Side-chain replacements in a minibinder against flagellar FliJ

Target, the flagellar FliJ protein of Candidatus Fermentithermobacillaceae bacterium: MKKFEFPLERVLEIRRLHKMLAEEKLGEAQRNENAVKSRLNAAREAREEAAREMRSALSGRLDSQLMKSMMRFSESIDNEIFRHTTDLKAKSEITRKAREVAIRRTQEERALEKHRENKLREYMEAFWWEQAKALDEIGADRFLRAKER

Starting binder, 92 residues: MSEQQRLLLEIFDELWSVDDRIIRRAEVSILDDDPPPGDPPRPPEPDPEEEEEDREELEEILELIEEAARQMGEEYAEVFAWFARSVRRRLR

A model of the two together, with the target as the first chain:
């Protein structure tokens, strides 16, 4: 019995490669996006701490030089949040586009993979039919002959 | 705690609340997950009506700060003046 051969095997290999490359690009985009999210969260925490420090300073002896310093620091944190928020928006769009490509490549690969599975099933049915035929030999008409297309 | 310090803290808390709301709204608008495939795109920018409401509230807080600065002693007036400058930068 001939071994199983799938005529589009090389095309399937190419689609698997395209899927893998798209998944890798999506992973890179997600890591870049997550890095910006982490920096944004750190800036938010710094902002909350700065507010606590300002409340403490306002509850004690007022010091105009300390207040100036704290306001400048708070402005720096707010600027950082703005920059990271803008960057996150850009990174999120890149992730969205990479996800669309990965989905498309996965669907393309899966469609051809299903086709290969169907061809393998047809081959295996033919193989088992030949084994059953070899055991039953001599011309008997059985329900197994109904498998002929 | 002096009555003047209490007023200063109240003004700071009001300013913080407005700022926090503005920042959180902007971040939520950007940080939300992408919509499911096929859904309409999310608006990428702040709602102009919400932005105007925030501006109006900041202007009200600025008036309170400036009035307090005129009424307080020299030490507190300087602190309120810095708050007022900070609010004015946000209104640009």

The site ran along the target's helices from about R44 to K89 and included the loop bearing G60 and L62. Binder helix 1 lay against target A51, M54 and L58, formed salt bridges with target R44, R47, E48 and R55, and reached as far as target K89. Binder helix 3 faced target L62, M67, M71, E75 and D78. All structures and binding outcomes described here were predicted by computer, not measured. At each step, a script made a replacement in the working design, meaning the best design up to that point.

Step 1. F12E was strongly disfavored by the calculation. In binder helix 1, the phenylalanine ring had rested against target A51, M54, R55 and L58, whereas with glutamate no reliable binding arrangement was found. This largely nonpolar patch probably could not accommodate a charge in place of the ring. F12 was retained.

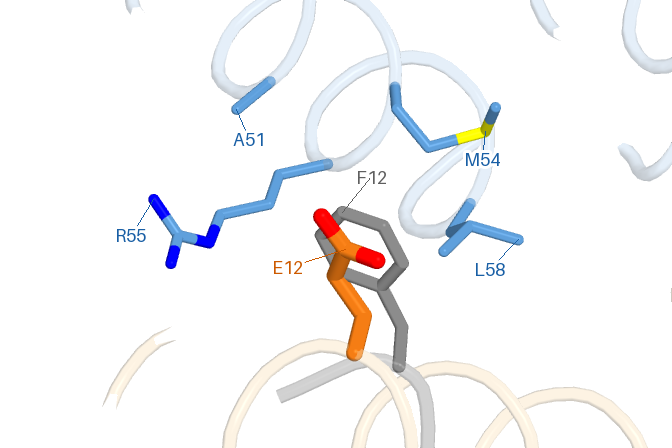
Binder replacement F12E, with the old side chain in gray, the new one in orange, and target A51, M54, R55 and L58 in blue. Here and below, any dashes link polar atoms that lie close in one sampled model; the description keeps to bonds found in a majority of the models.

Step 2. W82I was predicted to stabilize the complex. The tryptophan, in binder helix 3, had only grazed target M71, while isoleucine settled against target S64 and K68. Binder I23, L31 and D33 also gained contacts with target D78, T85 and K89, respectively, although binder R24 and R90 lost their salt bridges. A smaller aliphatic side chain may have let the helices seat better. W82I entered the working design.

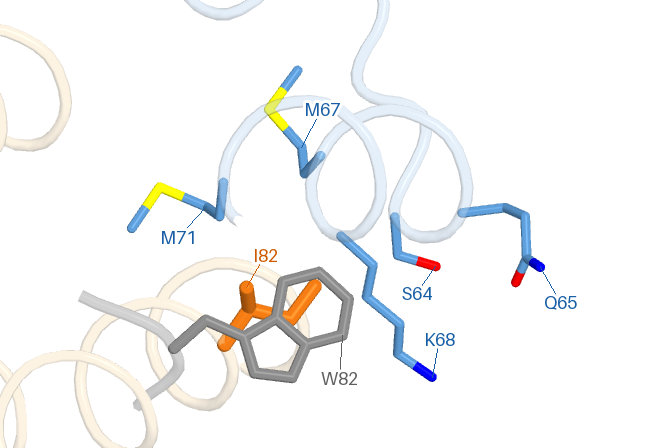
Binder replacement W82I beside target S64, Q65, M67, K68 and M71.

Step 3. L8P left computed binding about the same. Leucine in binder helix 1 had contacted target L58 and L62, but proline merely brushed L58. Binder Q5 lost its hydrogen bonds to the target backbone, while binder M1 reached target S59 and binder I82 reached target M71, perhaps compensating. The proline was not adopted.

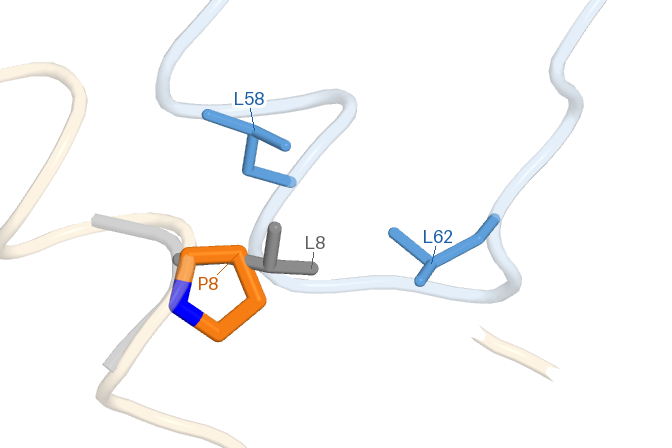
Binder replacement L8P with target L58 and L62.

Step 4. The predicted effect of W16Y was neutral. Like tryptophan, tyrosine in binder helix 1 lay against target R47 and A51, and it added hydrogen bonds to target R47 and E48. These brought no evident benefit, possibly because such polar groups can bond with water instead. The working design kept W16.

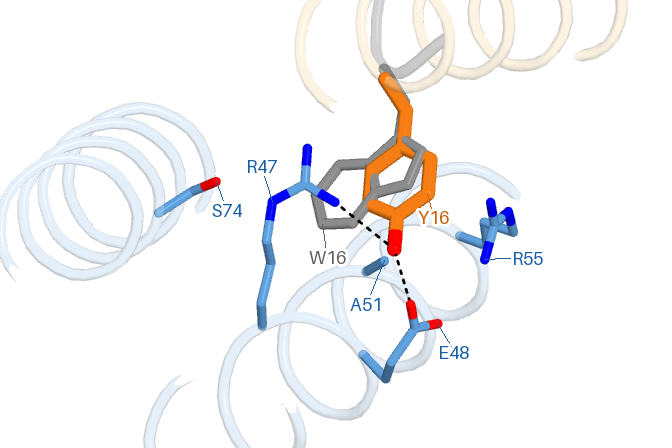
Binder replacement W16Y near target R47, E48, A51, R55 and S74.

Step 5. With F12M, computed binding went down sharply. Methionine preserved the phenylalanine's contacts with target M54, R55 and L58 but did not engage A51, and the binder shifted on the target. Together with the glutamate result, this suggested that the patch needed the breadth and rigidity of the ring as well as its nonpolar character. The replacement was discarded.

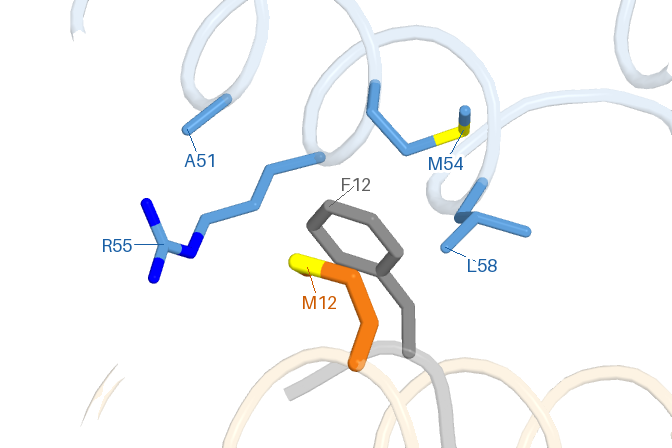
Binder replacement F12M with target A51, M54, R55 and L58.

Step 6. F83K had a large negative predicted effect. Phenylalanine in binder helix 3 had spanned target L58 and M71. In the altered complex the binder moved, and lysine formed a salt bridge with target D78 while lying near the like charge of target R47. The new ion pair apparently could not make up for the lost hydrophobic contact, and F83 stayed.

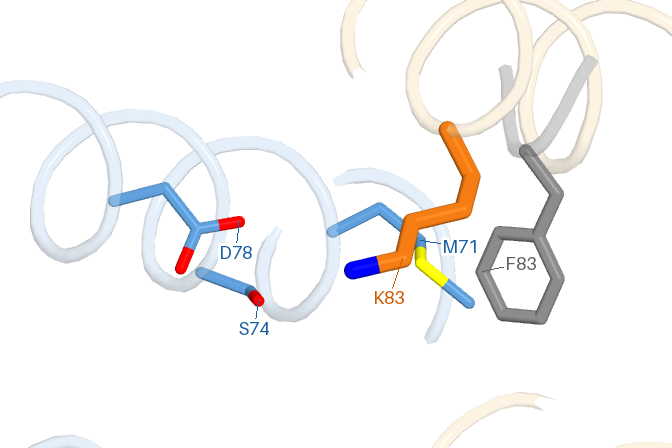
Binder replacement F83K with target M71, S74 and D78, the old binder superimposed on the new pose.

Step 7. The calculation disfavored E27Q. Glutamate in binder helix 1 had formed a salt bridge with target R44 and leaned against target I81 and T85. Glutamine hydrogen-bonded to R44 and T85 and touched target L40, while binder I30 and L31 lost contact with T85. Neutral hydrogen bonds seemed a poor substitute for the charge pair, and E27 was kept.

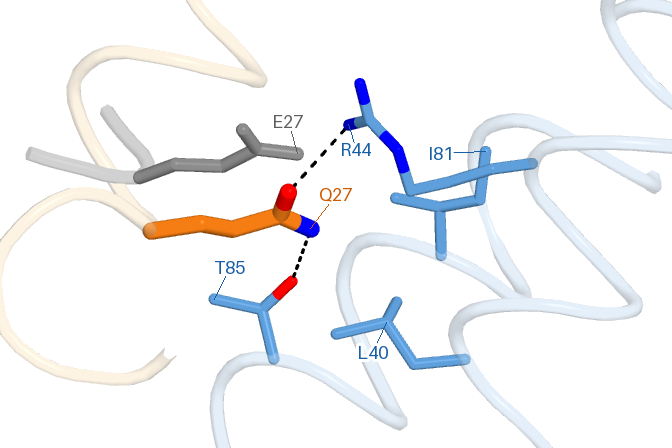
Binder replacement E27Q among target L40, R44, I81 and T85.

Step 8. I82L made no appreciable difference to computed binding. Leucine met target S64 and K68 just as isoleucine had, suggesting that a medium-sized aliphatic group suited this binder position regardless of where it branched. Isoleucine remained in the working design.

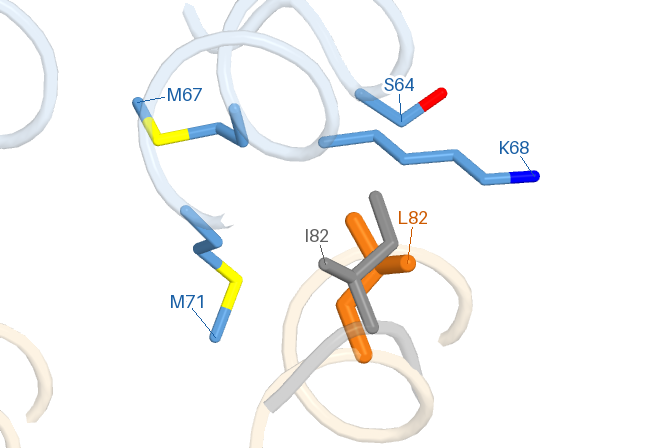
Binder replacement I82L beside target S64, M67, K68 and M71.

Step 9. L9Q was predicted to destabilize the complex. Leucine in binder helix 1 had nestled against target R55 and L58. Glutamine still contacted L58 and made hydrogen bonds to the R55 backbone and to target S59, but binder Q5 lost its own bond to the S59 backbone. Nonpolar coverage was probably worth more here than the added polar contacts. L9 was retained.

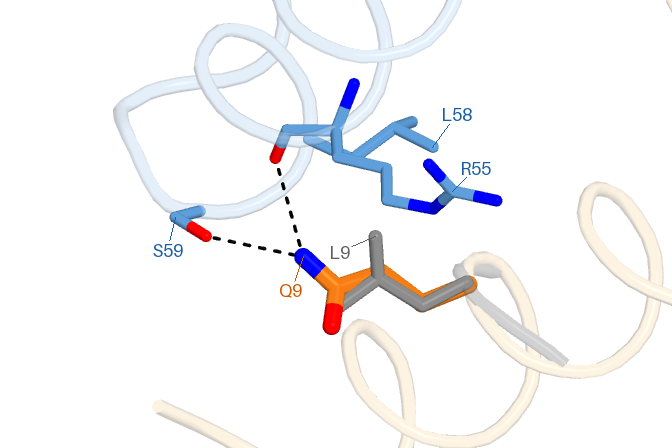
Binder replacement L9Q with target R55, L58 and S59.

Step 10. Computed binding went down with L15F. Leucine in binder helix 1 had made only glancing contact with target M71, and phenylalanine had no consistent target partner, so the direct contacts did not explain the result. The larger ring may have disturbed the binder's own helix packing, since binder E78 switched from target S64 to K68. The replacement was dropped.

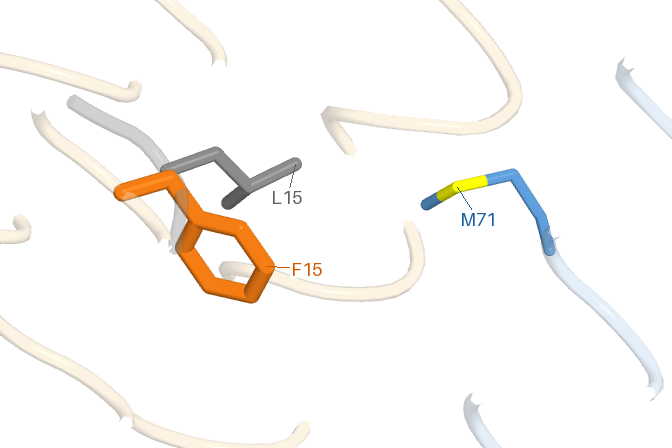
Binder replacement L15F near target M71.

Step 11. E78S was neither favored nor disfavored by the calculation. Glutamate in binder helix 3 had lain against target S64 and hydrogen-bonded to it, whereas the shorter serine scarcely reached it. That interaction was either dispensable or offset by new ones, including a salt bridge from binder R90 to target E75. The working design was unchanged.

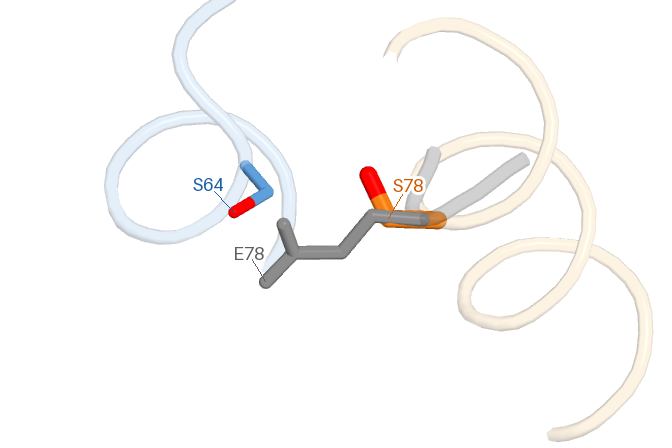
Binder replacement E78S next to target S64.

Step 12. E27K was predicted to destabilize the complex severely. The glutamate's salt bridge with target R44 gave way to a marginal lysine contact, the binder was displaced, and binder D20 lost its salt bridge with target R47. Reversing the charge thus cost more than neutralizing it had, consistent with a need for an acidic group opposite R44. E27 again stayed.

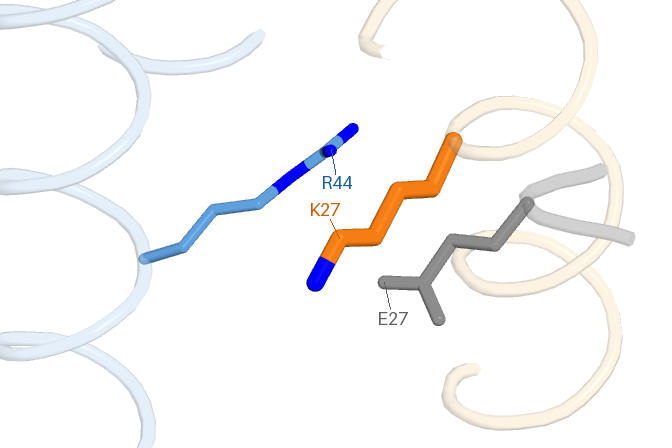
Binder replacement E27K with target R44, the old binder superimposed on the new pose.

Step 13. Computed binding held steady with Q5T. Glutamine, near the start of binder helix 1, had hydrogen-bonded to the backbone of target S59 and G60, while threonine simply rested against S59. Those bonds therefore appeared to offer little advantage over plain contact. The replacement was not carried forward.

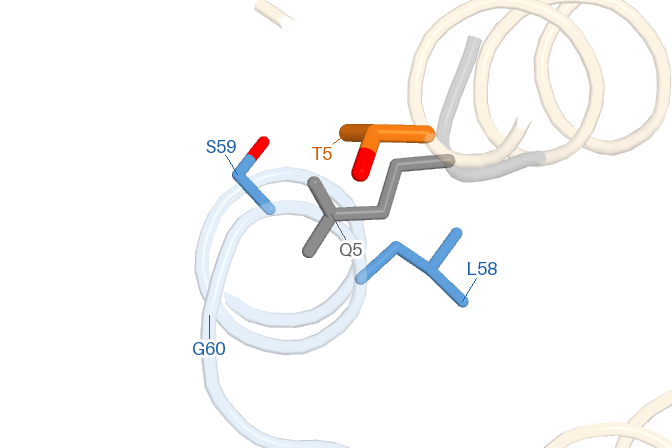
Binder replacement Q5T with target L58, S59 and G60.

Step 14. The predicted effect of D20T was positive. In binder helix 1, the aspartate's salt bridge with target R47 became a hydrogen bond from threonine, and elsewhere binder R85 no longer lay close to the like-charged target K68. Relief of that repulsion may have helped, although the local contacts alone did not account for the gain. D20T joined W82I in the working design.

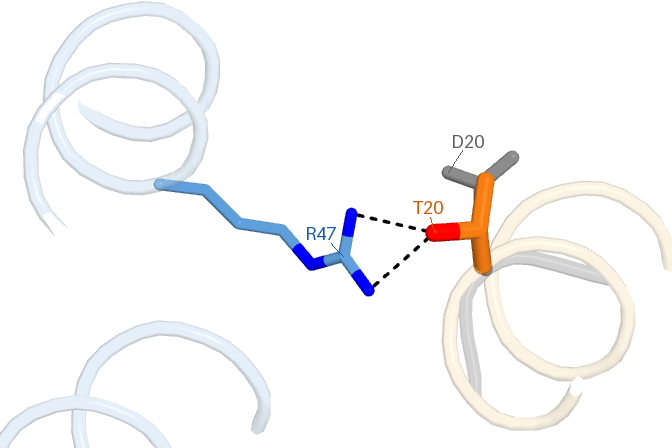
Binder replacement D20T opposite target R47.

Step 15. W16F had essentially no predicted effect. Phenylalanine gave up the tryptophan's contact with target E48 but still covered target R47 and A51. As with tyrosine, a smaller aromatic ring seemed sufficient for this surface. W16 remained in place.

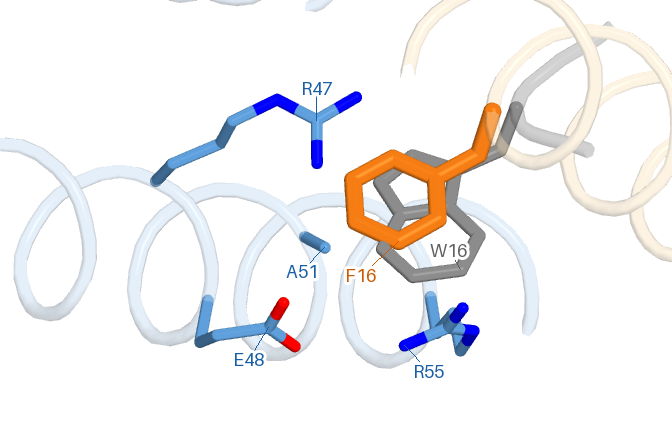
Binder replacement W16F near target R47, E48, A51 and R55.

Step 16. D19K was favored by the calculation. Aspartate in binder helix 1 had sat close to the similarly negative target D78, whereas lysine made only light contact with target R47, M71, E75 and D78. Because no firm salt bridge appeared, the gain probably came from removing repulsion near the target's acidic residues. D19K was added to the working design.

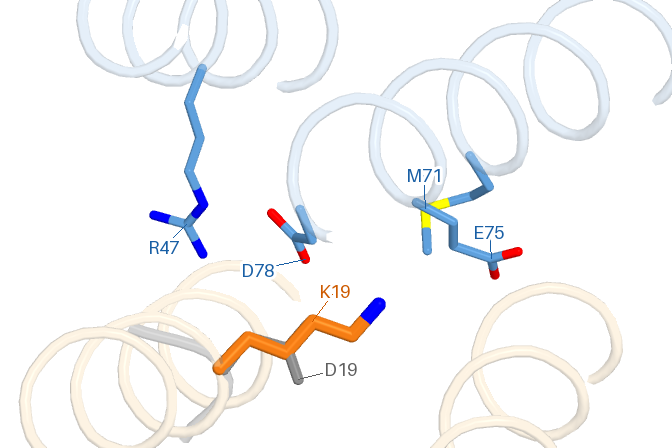
Binder replacement D19K among target R47, M71, E75 and D78.

Step 17. V87A left computed binding much as it was. Neither valine nor alanine at this position in binder helix 3 engaged the target consistently. New contacts elsewhere, from binder F12 and S86 to target M71 and from binder R90 to target F82, brought no clear advantage. V87 was kept.

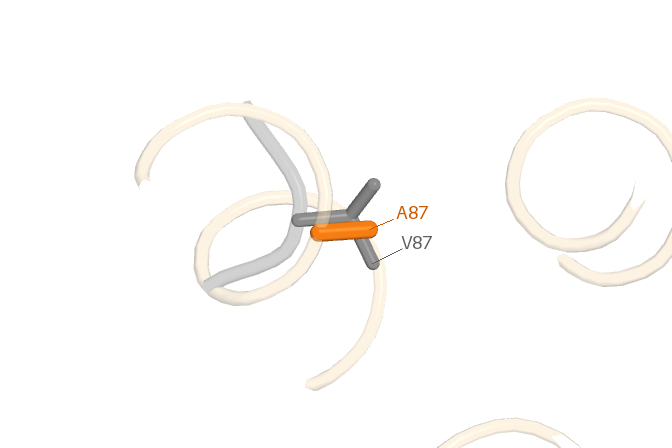
Binder replacement V87A, with no target residue near enough to be drawn.

The best design overall carried W82I, D20T and D19K. The calculation favored it over the starting binder by a wide margin, and its interface was predicted with confidence.

Final binder: MSEQQRLLLEIFDELWSVKTRIIRRAEVSILDDDPPPGDPPRPPEPDPEEEEEDREELEEILELIEEAARQMGEEYAEVFAIFARSVRRRLR

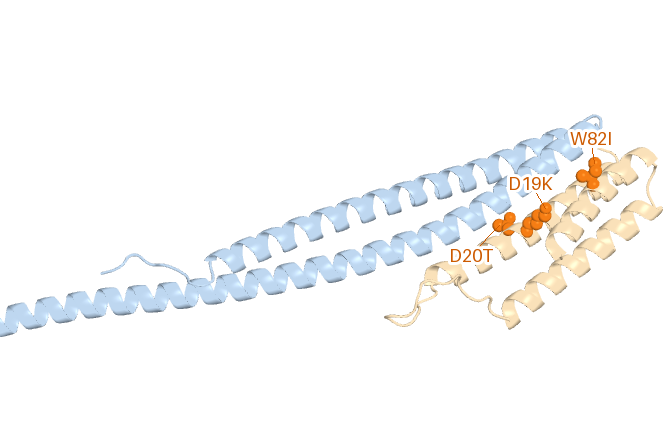
The whole final complex, with the target in pale blue, the binder in pale orange, and binder side chains K19, T20 and I82 as orange spheres.

Taken together, the predictions favored hydrophobic coverage of the target surface around M54, R55, L58 and M71, supplied by phenylalanines at binder positions 12 and 83 and leucine at position 9. They also favored an acidic side chain at binder position 27, opposite target R44, and a medium-sized aliphatic one at position 82, against target S64 and K68. Near target R47 and D78, lysine at binder position 19 and threonine at position 20 were preferred to aspartates. Binder position 16 accepted each aromatic ring tried, and positions 5, 8, 78 and 87 tolerated the replacements made there.

The features to avoid, according to the predictions, were polar or charged side chains on the hydrophobic patch, loss of the ring at binder position 12, bulky aromatics at binder positions 15 and 82, and like charges facing target R44 or D78. Added hydrogen bonds or salt bridges did not preserve computed binding when they displaced the central nonpolar contacts or the charge pair with target R44.